Reading an interface: a nanobody against a bacterial phosphopantetheine-binding protein

Begin with one phenylalanine on the target, because much of the binder gathers around it. The target is a phosphopantetheine-binding protein from bacteria, a small helical domain that in this family typically carries its cofactor on a serine. The phenylalanine comes directly after a serine, and it is flanked by greasy residues, several acids and a lysine. The binder is a nanobody, a single antibody domain that makes contact mostly through three loops, CDR1, CDR2 and CDR3.

Target sequence: MREDIIDDILKHIKSVVIPGSNVKPNDMLFESGVLDSFSMVELISFLENKYSIRLTEEDLIKENLETILKIAHLVEKKKK
Starting binder sequence: EVQLQASGGGLVQAGGSLRLSCAASGRTSSIYAMAWFRQAPGKEREFVTAINWNSGRTSYTDSVKGRFTISRDNAKNTVYLEMNSLKPEDTAVYYCATLENPDVPVLLLTSLYDYWGQGTQVTVSS

Predicted structure:
């Protein structure tokens, strides 16, 4: 379910990427500095492994990755 | 324009170690990140690791974490890849690449990198 995916992403960011952060699902991740291209490698690897999916160049564009909500939508779409 | 010279490959036994070098020359002042990719026969080129040129921040693909270390030498405009506990699955041509545009979402995408070295062969036998 998408809410489970959102929670997994939040937990990953708050524990691994920026420990102790108060990031929200609709925060702009790149503009706020919560994520950058280096931390995104870690998040993508986590999601691919957790959900047994493969994210392609067509998926990994800024438009799909700007917020946790958008990332969760992308993961949900690729699971189908 | 940046030119990249990758070197240090070779044949090693499983469990062995190698150190790769990638020397950058030309207009190196605009480099945001340098990365290593690898390509095994019949497979697509895949991301291994990257280092932020100025800060030294690093990122690694899961399969090499704890075994590979990327580093840089600012004075020589060179990055290194220390490869330890090598496995036959690490056999590939290793390519270094530069990225100039800091406004990219993910370092994994080969199409985003501006300049590429010619590669150096790493072969790990059992």
């Amino acid at each position: 379910m998408r809410e489970d995916i959102i929670d997994d992403i939040l937990k990953h960011i708050k524990s691994v990427v920026i420990p102790g952060s108060n990031v929200k699902p609709n925060d702009m991740l790149f503009e706020s500095g919560v994520l950058d291209s280096f931390s995104m490698v870690e998040l993508i690897s986590f999601l691919e492994n957790k959900y047994s999916i493969r994210l392609t160049e067509e998926d990994l564009i800024k438009e799909n990755l700007e917020t946790i909500l958008k990332i969760a939508h992308l993961v949900e779409k690729k699971k189908k | 324009e940046v030119q990249l010279q990758a070197s240090g490959g070779g044949l090693v036994q499983a469990g062995g170690s190698l150190r790769l070098s990638c020397a950058a020359s030309g207009r190196t002042s605009s480099i945001y990140a340098m990365a290593w990719f690898r390509q095994a026969p019949g497979k697509e080129r895949e991301f291994v690791t990257a280092i932020n040129w100025n800060s030294g921040r690093t990122s690694y693909t899961d399969s090499v974490k704890g075994r590979f270390t990327i580093s840089r030498d600012n004075a020589k405009n060179t990055v290194y890849l220390e490869m330890n506990s090598l496995k036959p699955e690490d056999t590939a041509v290793y390519y270094c690449a530069t990225l100039e545009n800091p406004d990219v979402p993910v370092l994994l995408l080969t199409s985003l990198y501006d300049y590429w070295g010619q590669g150096t062969q790493v072969t790990v036998s059992s």

Residues are numbered sequentially along each chain as shown. The structures here are computed models, and so is every change in binding: these are predictions, and nothing has been measured.

The phenylalanine is F38 of the target. In the starting model, the binder's Y32, A33, A50, N52, R57, S59 and L107 all pack on it. R57 also forms a salt bridge with the target's D36, and K65 forms one with E42. The rest of CDR3 runs along M40, V41, I44, E57, L60 and K62 of the target. Each mutant below is compared with the working design, which is at first the starting binder.

The first mutant is S111W, in CDR3. S111 hydrogen-bonds the target's E57. Applied to this binder, S111W is predicted to be neutral for binding the target, and the working design stays as it is. W111 packs on E57 instead of hydrogen-bonding it, so the broad ring perhaps makes up in contact for what it loses in polarity.

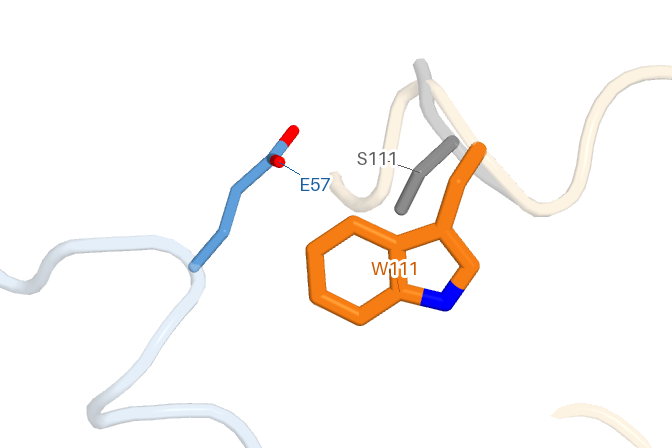
Close-up of S111W beside the target's E57, with the old side chain in gray, the new one in orange and the target in blue. Throughout, dashed lines are the polar contacts of just the one model drawn; the text follows the consensus of the predictions, so the two can differ.

Next comes A50M, in CDR2, where the small A50 packs on F38. Following A50M, the modelled complex shows impaired binding, so A50 is kept. M50 still packs on F38, and nearby S59 now also reaches the target's E42. The contacts don't account for the loss, though a longer side chain may be crowded here.

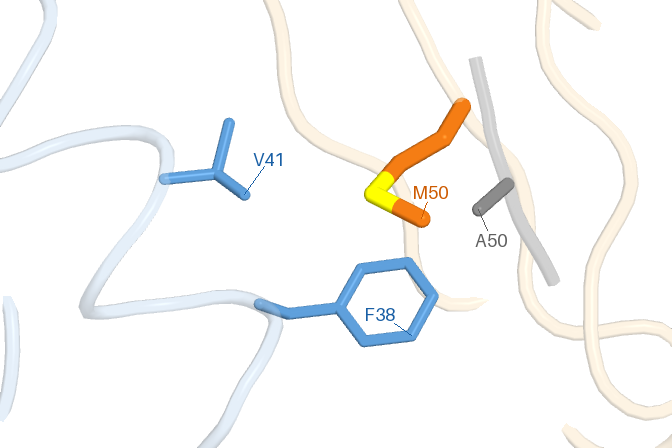
Close-up of A50M with F38 and V41 of the target.

The next mutant is L109N, in CDR3. L109 packs on E57 and L60 of the target. With L109N, the predicted target affinity is similar to that of the working design, which is left unchanged. N109 keeps the contact with E57 and gives up the one with L60. A polar side chain may be tolerable next to an acid, even at the cost of a greasy contact.

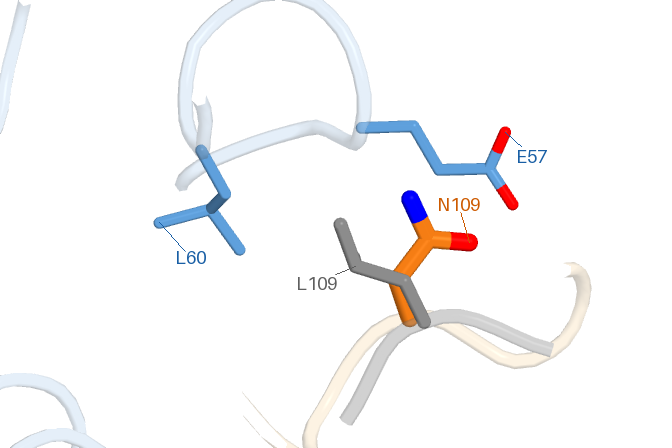
Close-up of L109N with E57 and L60 of the target.

N52L returns to CDR2, where N52 packs on F38. The mutation seems to hurt binding, as far as the prediction goes, and N52 stays. The model doesn't settle on a reliable placement for this complex, so there are no new contacts to interpret. One possible reason is that leucine can't offer the polar group that asparagine has.

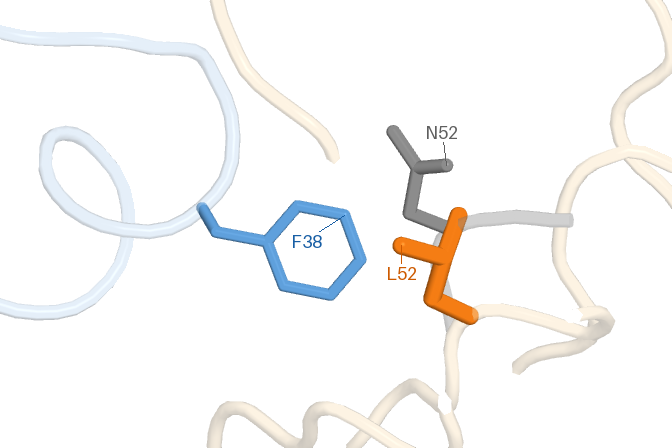
Close-up of N52L with the target's F38.

S59I is also in CDR2. The side chain of S59 hydrogen-bonds the backbone of F38, and the residue packs on F38 and V41. Under S59I, predicted binding is unaffected, and the working design does not change. I59 packs on F38, V41 and E42 but has no hydrogen bond to give. Elsewhere, the binder's V106 gains V41 and D62 loses its hydrogen bond to N49. Added greasy contact may roughly offset the lost polar ones.

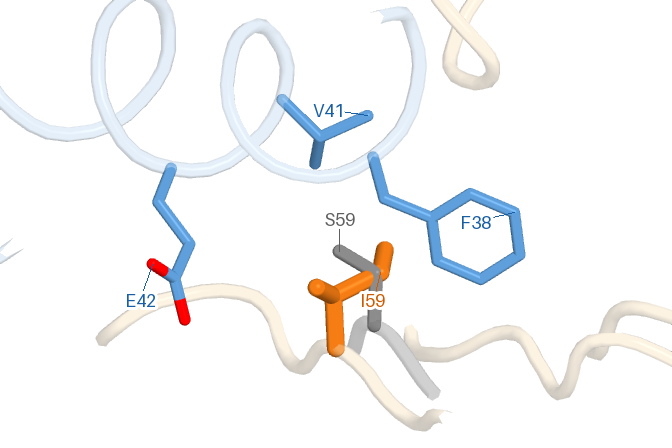
Close-up of S59I with F38, V41 and E42 of the target.

L109G goes back to the CDR3 position that packs on E57 and L60. L109G in the binder is predicted to weaken binding to the target, so L109 remains. Again the model gives no dependable placement. Glycine has no side chain with which to reach either residue, whereas the earlier asparagine still had one, and that is a likely reason for the difference.

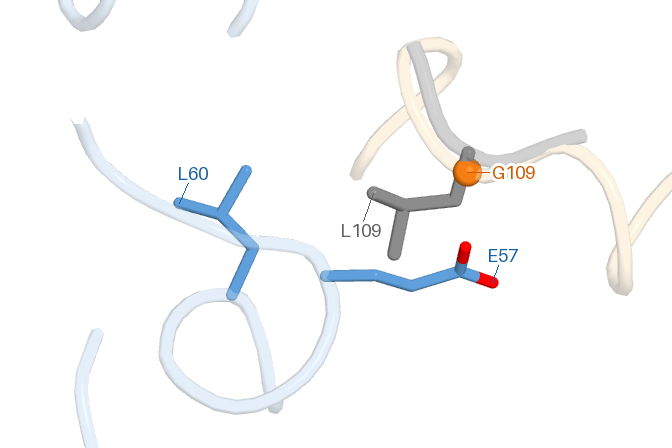
Close-up of L109G with E57 and L60 of the target.

In CDR1, Y32R replaces an aromatic ring that packs on F38. Applied to this binder, Y32R is predicted to be neutral for binding the target, and Y32 is retained. R32 finds no lasting partner on the target, and S59 loses its hydrogen bond to the backbone of F38. In exchange, S59 packs on E42, V106 packs on V41, and the backbone of P102 hydrogen-bonds S37. These gains may compensate for the lost ring.

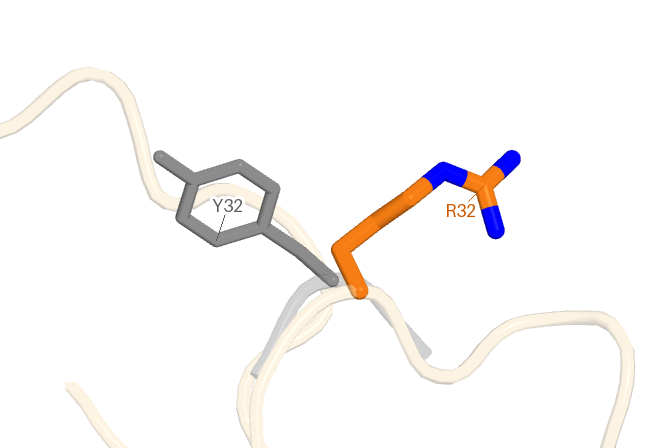
Close-up of Y32R, with the old binder laid onto the new pose and no target residue near enough to be drawn.

N52T tries a second replacement for the CDR2 asparagine on F38. Following N52T, the modelled complex shows unchanged binding, and the working design carries on with N52. T52 still packs on F38, and V106 gains a contact with V41. Threonine, like asparagine and unlike leucine, is polar, which may be why it is tolerated.

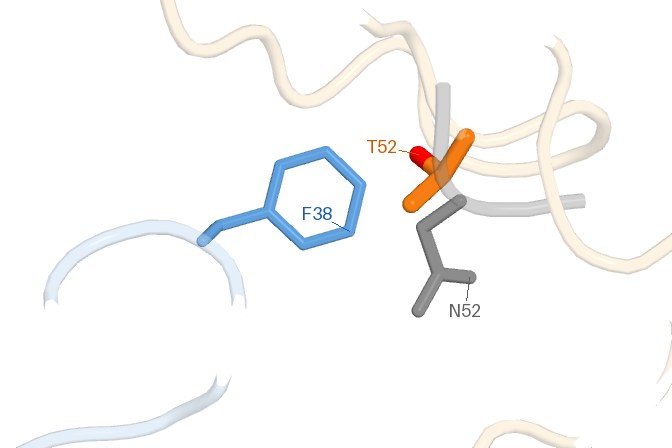
Close-up of N52T with the target's F38.

V106T is in the middle of CDR3, where V106 packs on M40 and L60. With V106T, the predicted target affinity is higher than that of the working design, so the mutation is carried forward. Yet T106 packs only on M40, and a lost contact doesn't explain a gain. Threonine and valine are close in size, so the added polarity is the likelier cause.

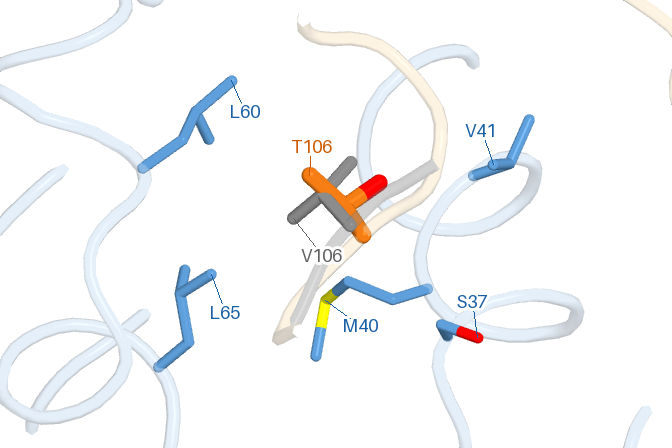
Close-up of V106T with S37, M40, V41, L60 and L65 of the target.

S111W is now tried again, this time in the design that carries T106. S111 still hydrogen-bonds E57. Here the mutation seems to hurt binding, by prediction, and S111 stays. W111 now only grazes E57. The hydrogen bond is lost in both backgrounds, but this time little packing replaces it, which may explain why the same mutation fares differently.

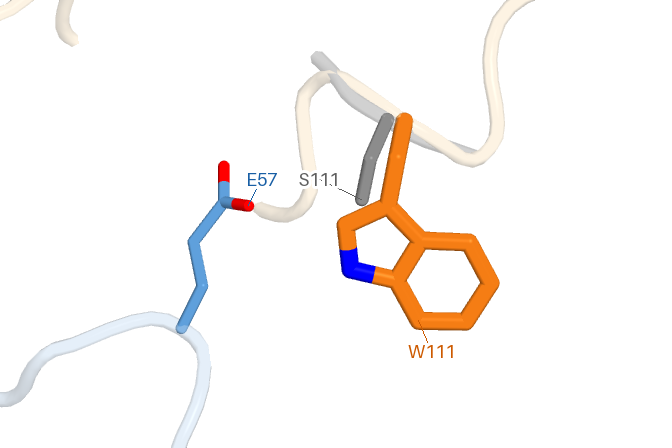
Close-up of S111W, in the design carrying T106, with the target's E57.

T106L puts a greasy side chain at the position just changed, where T106 packs on M40. Under T106L, predicted binding is worse, and T106 is kept. This is so even though L106 packs on M40, L60 and L65, and P105 gains F30. More contact does not mean better predicted binding here, and the contacts alone don't say why. The result does fit a preference for a polar side chain.

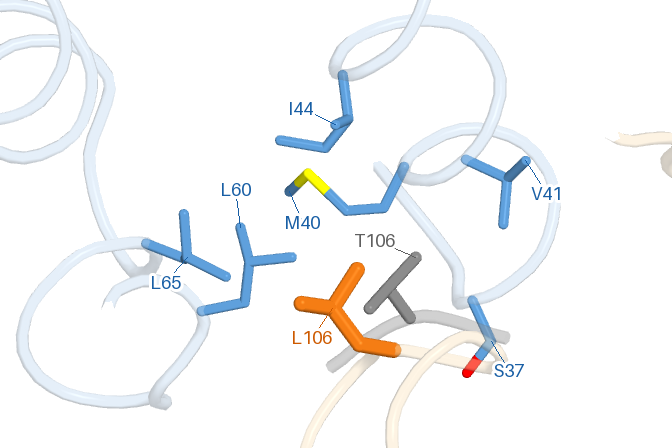
Close-up of T106L with S37, M40, V41, I44, L60 and L65 of the target.

L108S is two residues further along CDR3. In the working design, L108 packs on V41, I44 and L60. L108S in the binder is predicted to weaken binding to the target, and by a large margin, so L108 stays. The model finds no trustworthy placement. Serine is much shorter than leucine and probably can't span the same group of residues.

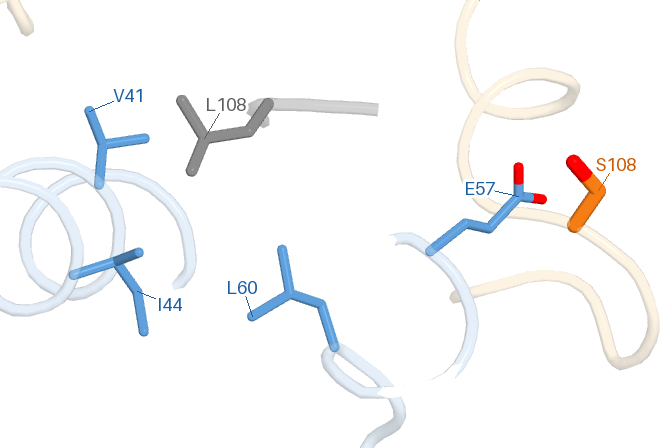
Close-up of L108S, laid onto the earlier design's pose, with V41, I44, E57 and L60 of the target.

S111L is another replacement for the serine that hydrogen-bonds E57. Applied to this binder, S111L is predicted to be detrimental to binding the target, and S111 is retained. L111 holds no stable contact, and T106 loses M40. A50 packs on F38, V104 on K62 and P105 on F30, but these gains don't rescue it. Leucine can't hydrogen-bond E57 through its side chain, which is a plausible part of the cause.

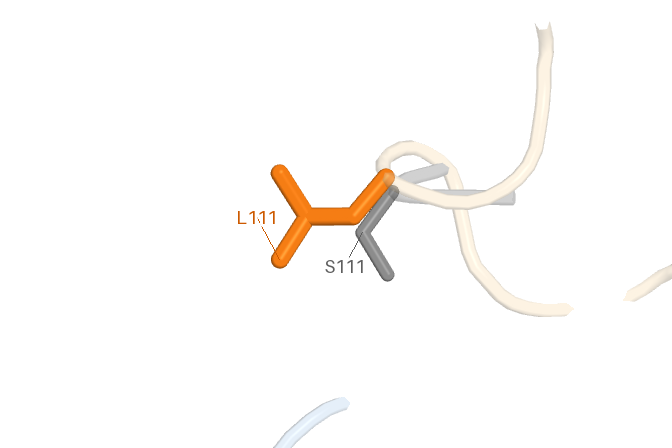
Close-up of S111L, with the old binder laid onto the new pose and no target residue near enough to be drawn.

I51F is in CDR2, where I51 comes only marginally close to F38. Following I51F, the modelled complex shows unchanged binding, and the working design keeps I51. F51 is just as marginal. Around it, S59 packs on E42, T61 hydrogen-bonds S45 and P105 packs on F30. A side chain at the edge of the contact probably has little influence.

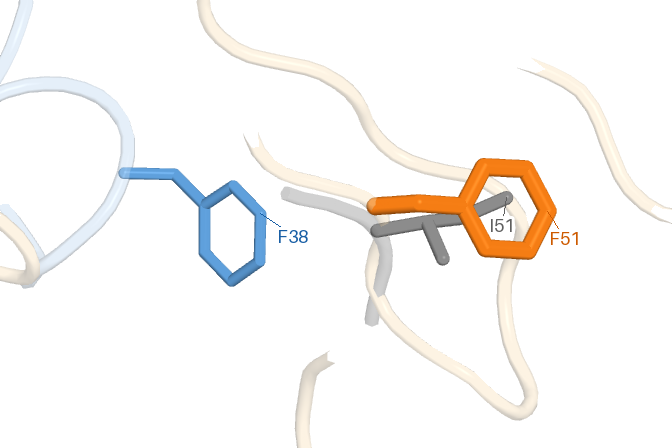
Close-up of I51F with the target's F38.

P105W, in CDR3, replaces a proline that packs on K62. With P105W, the predicted target affinity is similar to that of the working design, which keeps P105. W105 packs on F30, I61 and K62, and its side chain hydrogen-bonds the backbone of L60. Meanwhile T106 loses M40, and that loss may cancel what the large ring adds.

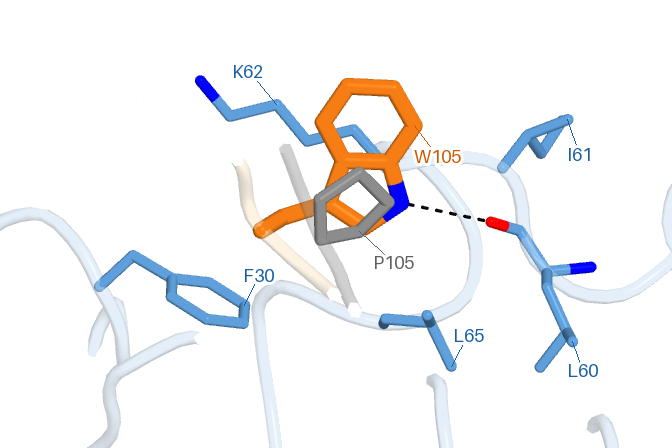
Close-up of P105W with F30, L60, I61, K62 and L65 of the target.

L108Q revisits the leucine that packs on V41, I44 and L60. The mutation seems to help binding, again by prediction, and Q108 joins T106 in the working design. Q108 keeps V41 and L60 but gives up I44. S59 now packs on E42, T61 hydrogen-bonds S45, and the side chain of T106 hydrogen-bonds the backbone of V41. Glutamine is polar yet long enough to keep most of leucine's contacts, as serine is not, and this probably matters.

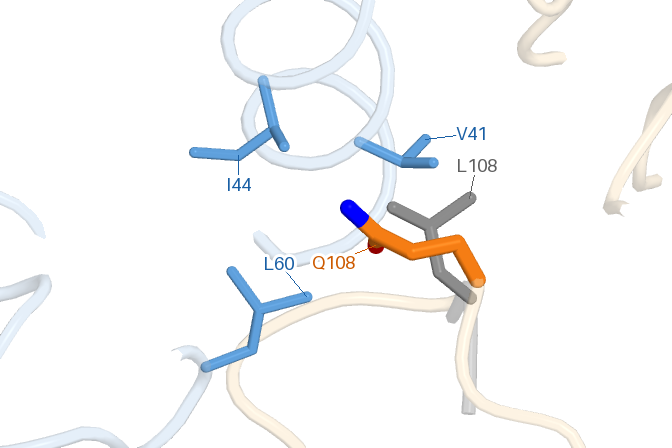
Close-up of L108Q with V41, I44 and L60 of the target.

Y32F takes the CDR1 tyrosine on F38 and removes only its hydroxyl. Under Y32F, predicted binding is better, and F32 is carried forward. F32 packs on F38 just as Y32 did, so the contacts don't explain the gain. The hydroxyl had no hydrogen-bonding partner on the target in the model, and shedding an unpaired polar group may help.

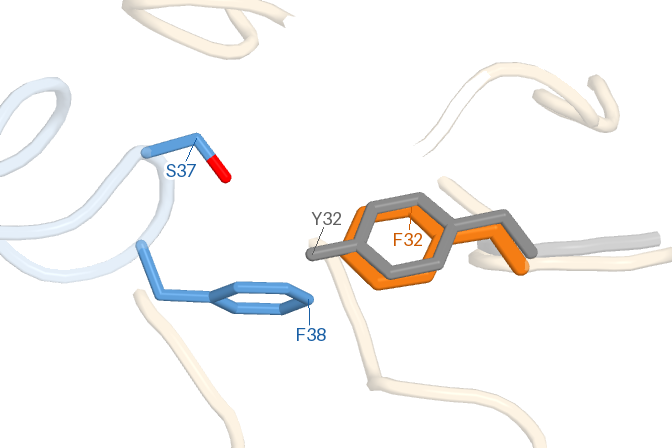
Close-up of Y32F with S37 and F38 of the target.

That last mutant is the best design overall. It carries Y32F, V106T and L108Q, and it is predicted to bind far better than the starting binder.

Final binder sequence: EVQLQASGGGLVQAGGSLRLSCAASGRTSSIFAMAWFRQAPGKEREFVTAINWNSGRTSYTDSVKGRFTISRDNAKNTVYLEMNSLKPEDTAVYYCATLENPDVPTLQLTSLYDYWGQGTQVTVSS

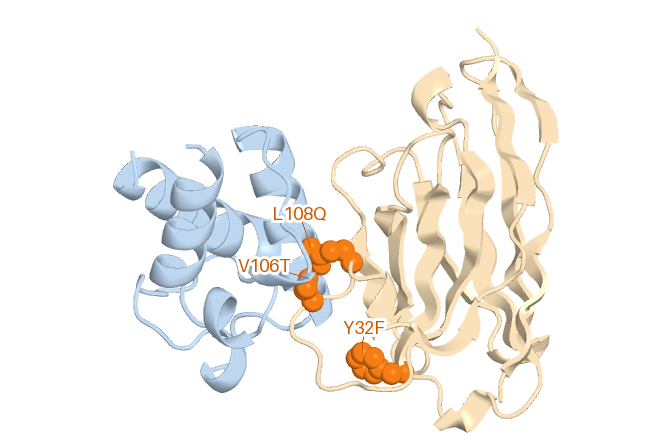
The whole final complex, with the target in pale blue, the binder in pale orange and the side chains that differ from the start as orange spheres.

What, then, does this target want from a binder? Around F38, the predictions favor an aromatic side chain at 32, with phenylalanine ahead of tyrosine; arginine there merely matches tyrosine. They favor a small residue at 50, where methionine does worse, and a polar one at 52, where asparagine and threonine do equally well and leucine does not. Position 59 accepts serine or isoleucine.

Along CDR3, threonine at 106 is preferred to both valine and leucine, even though leucine touches more of the target. Position 108 needs length, and a polar end helps: glutamine leads leucine, and serine is far behind. Position 109 needs a side chain that reaches E57, so leucine or asparagine will do and glycine will not. At 111, keep the serine facing E57: tryptophan is neutral in one background and worse in another, and leucine is worse. Positions 51 and 105 look tolerant, though each was tested only once.

The salt bridges from R57 to D36 and from K65 to E42 are present in both the starting and final models. Neither residue was mutated, so their value is inferred from charge alone, but keeping a positive side chain opposite each acid is the sensible choice. Above all, avoid adding grease simply to gain contact, and avoid cutting a side chain so short that it no longer reaches the target.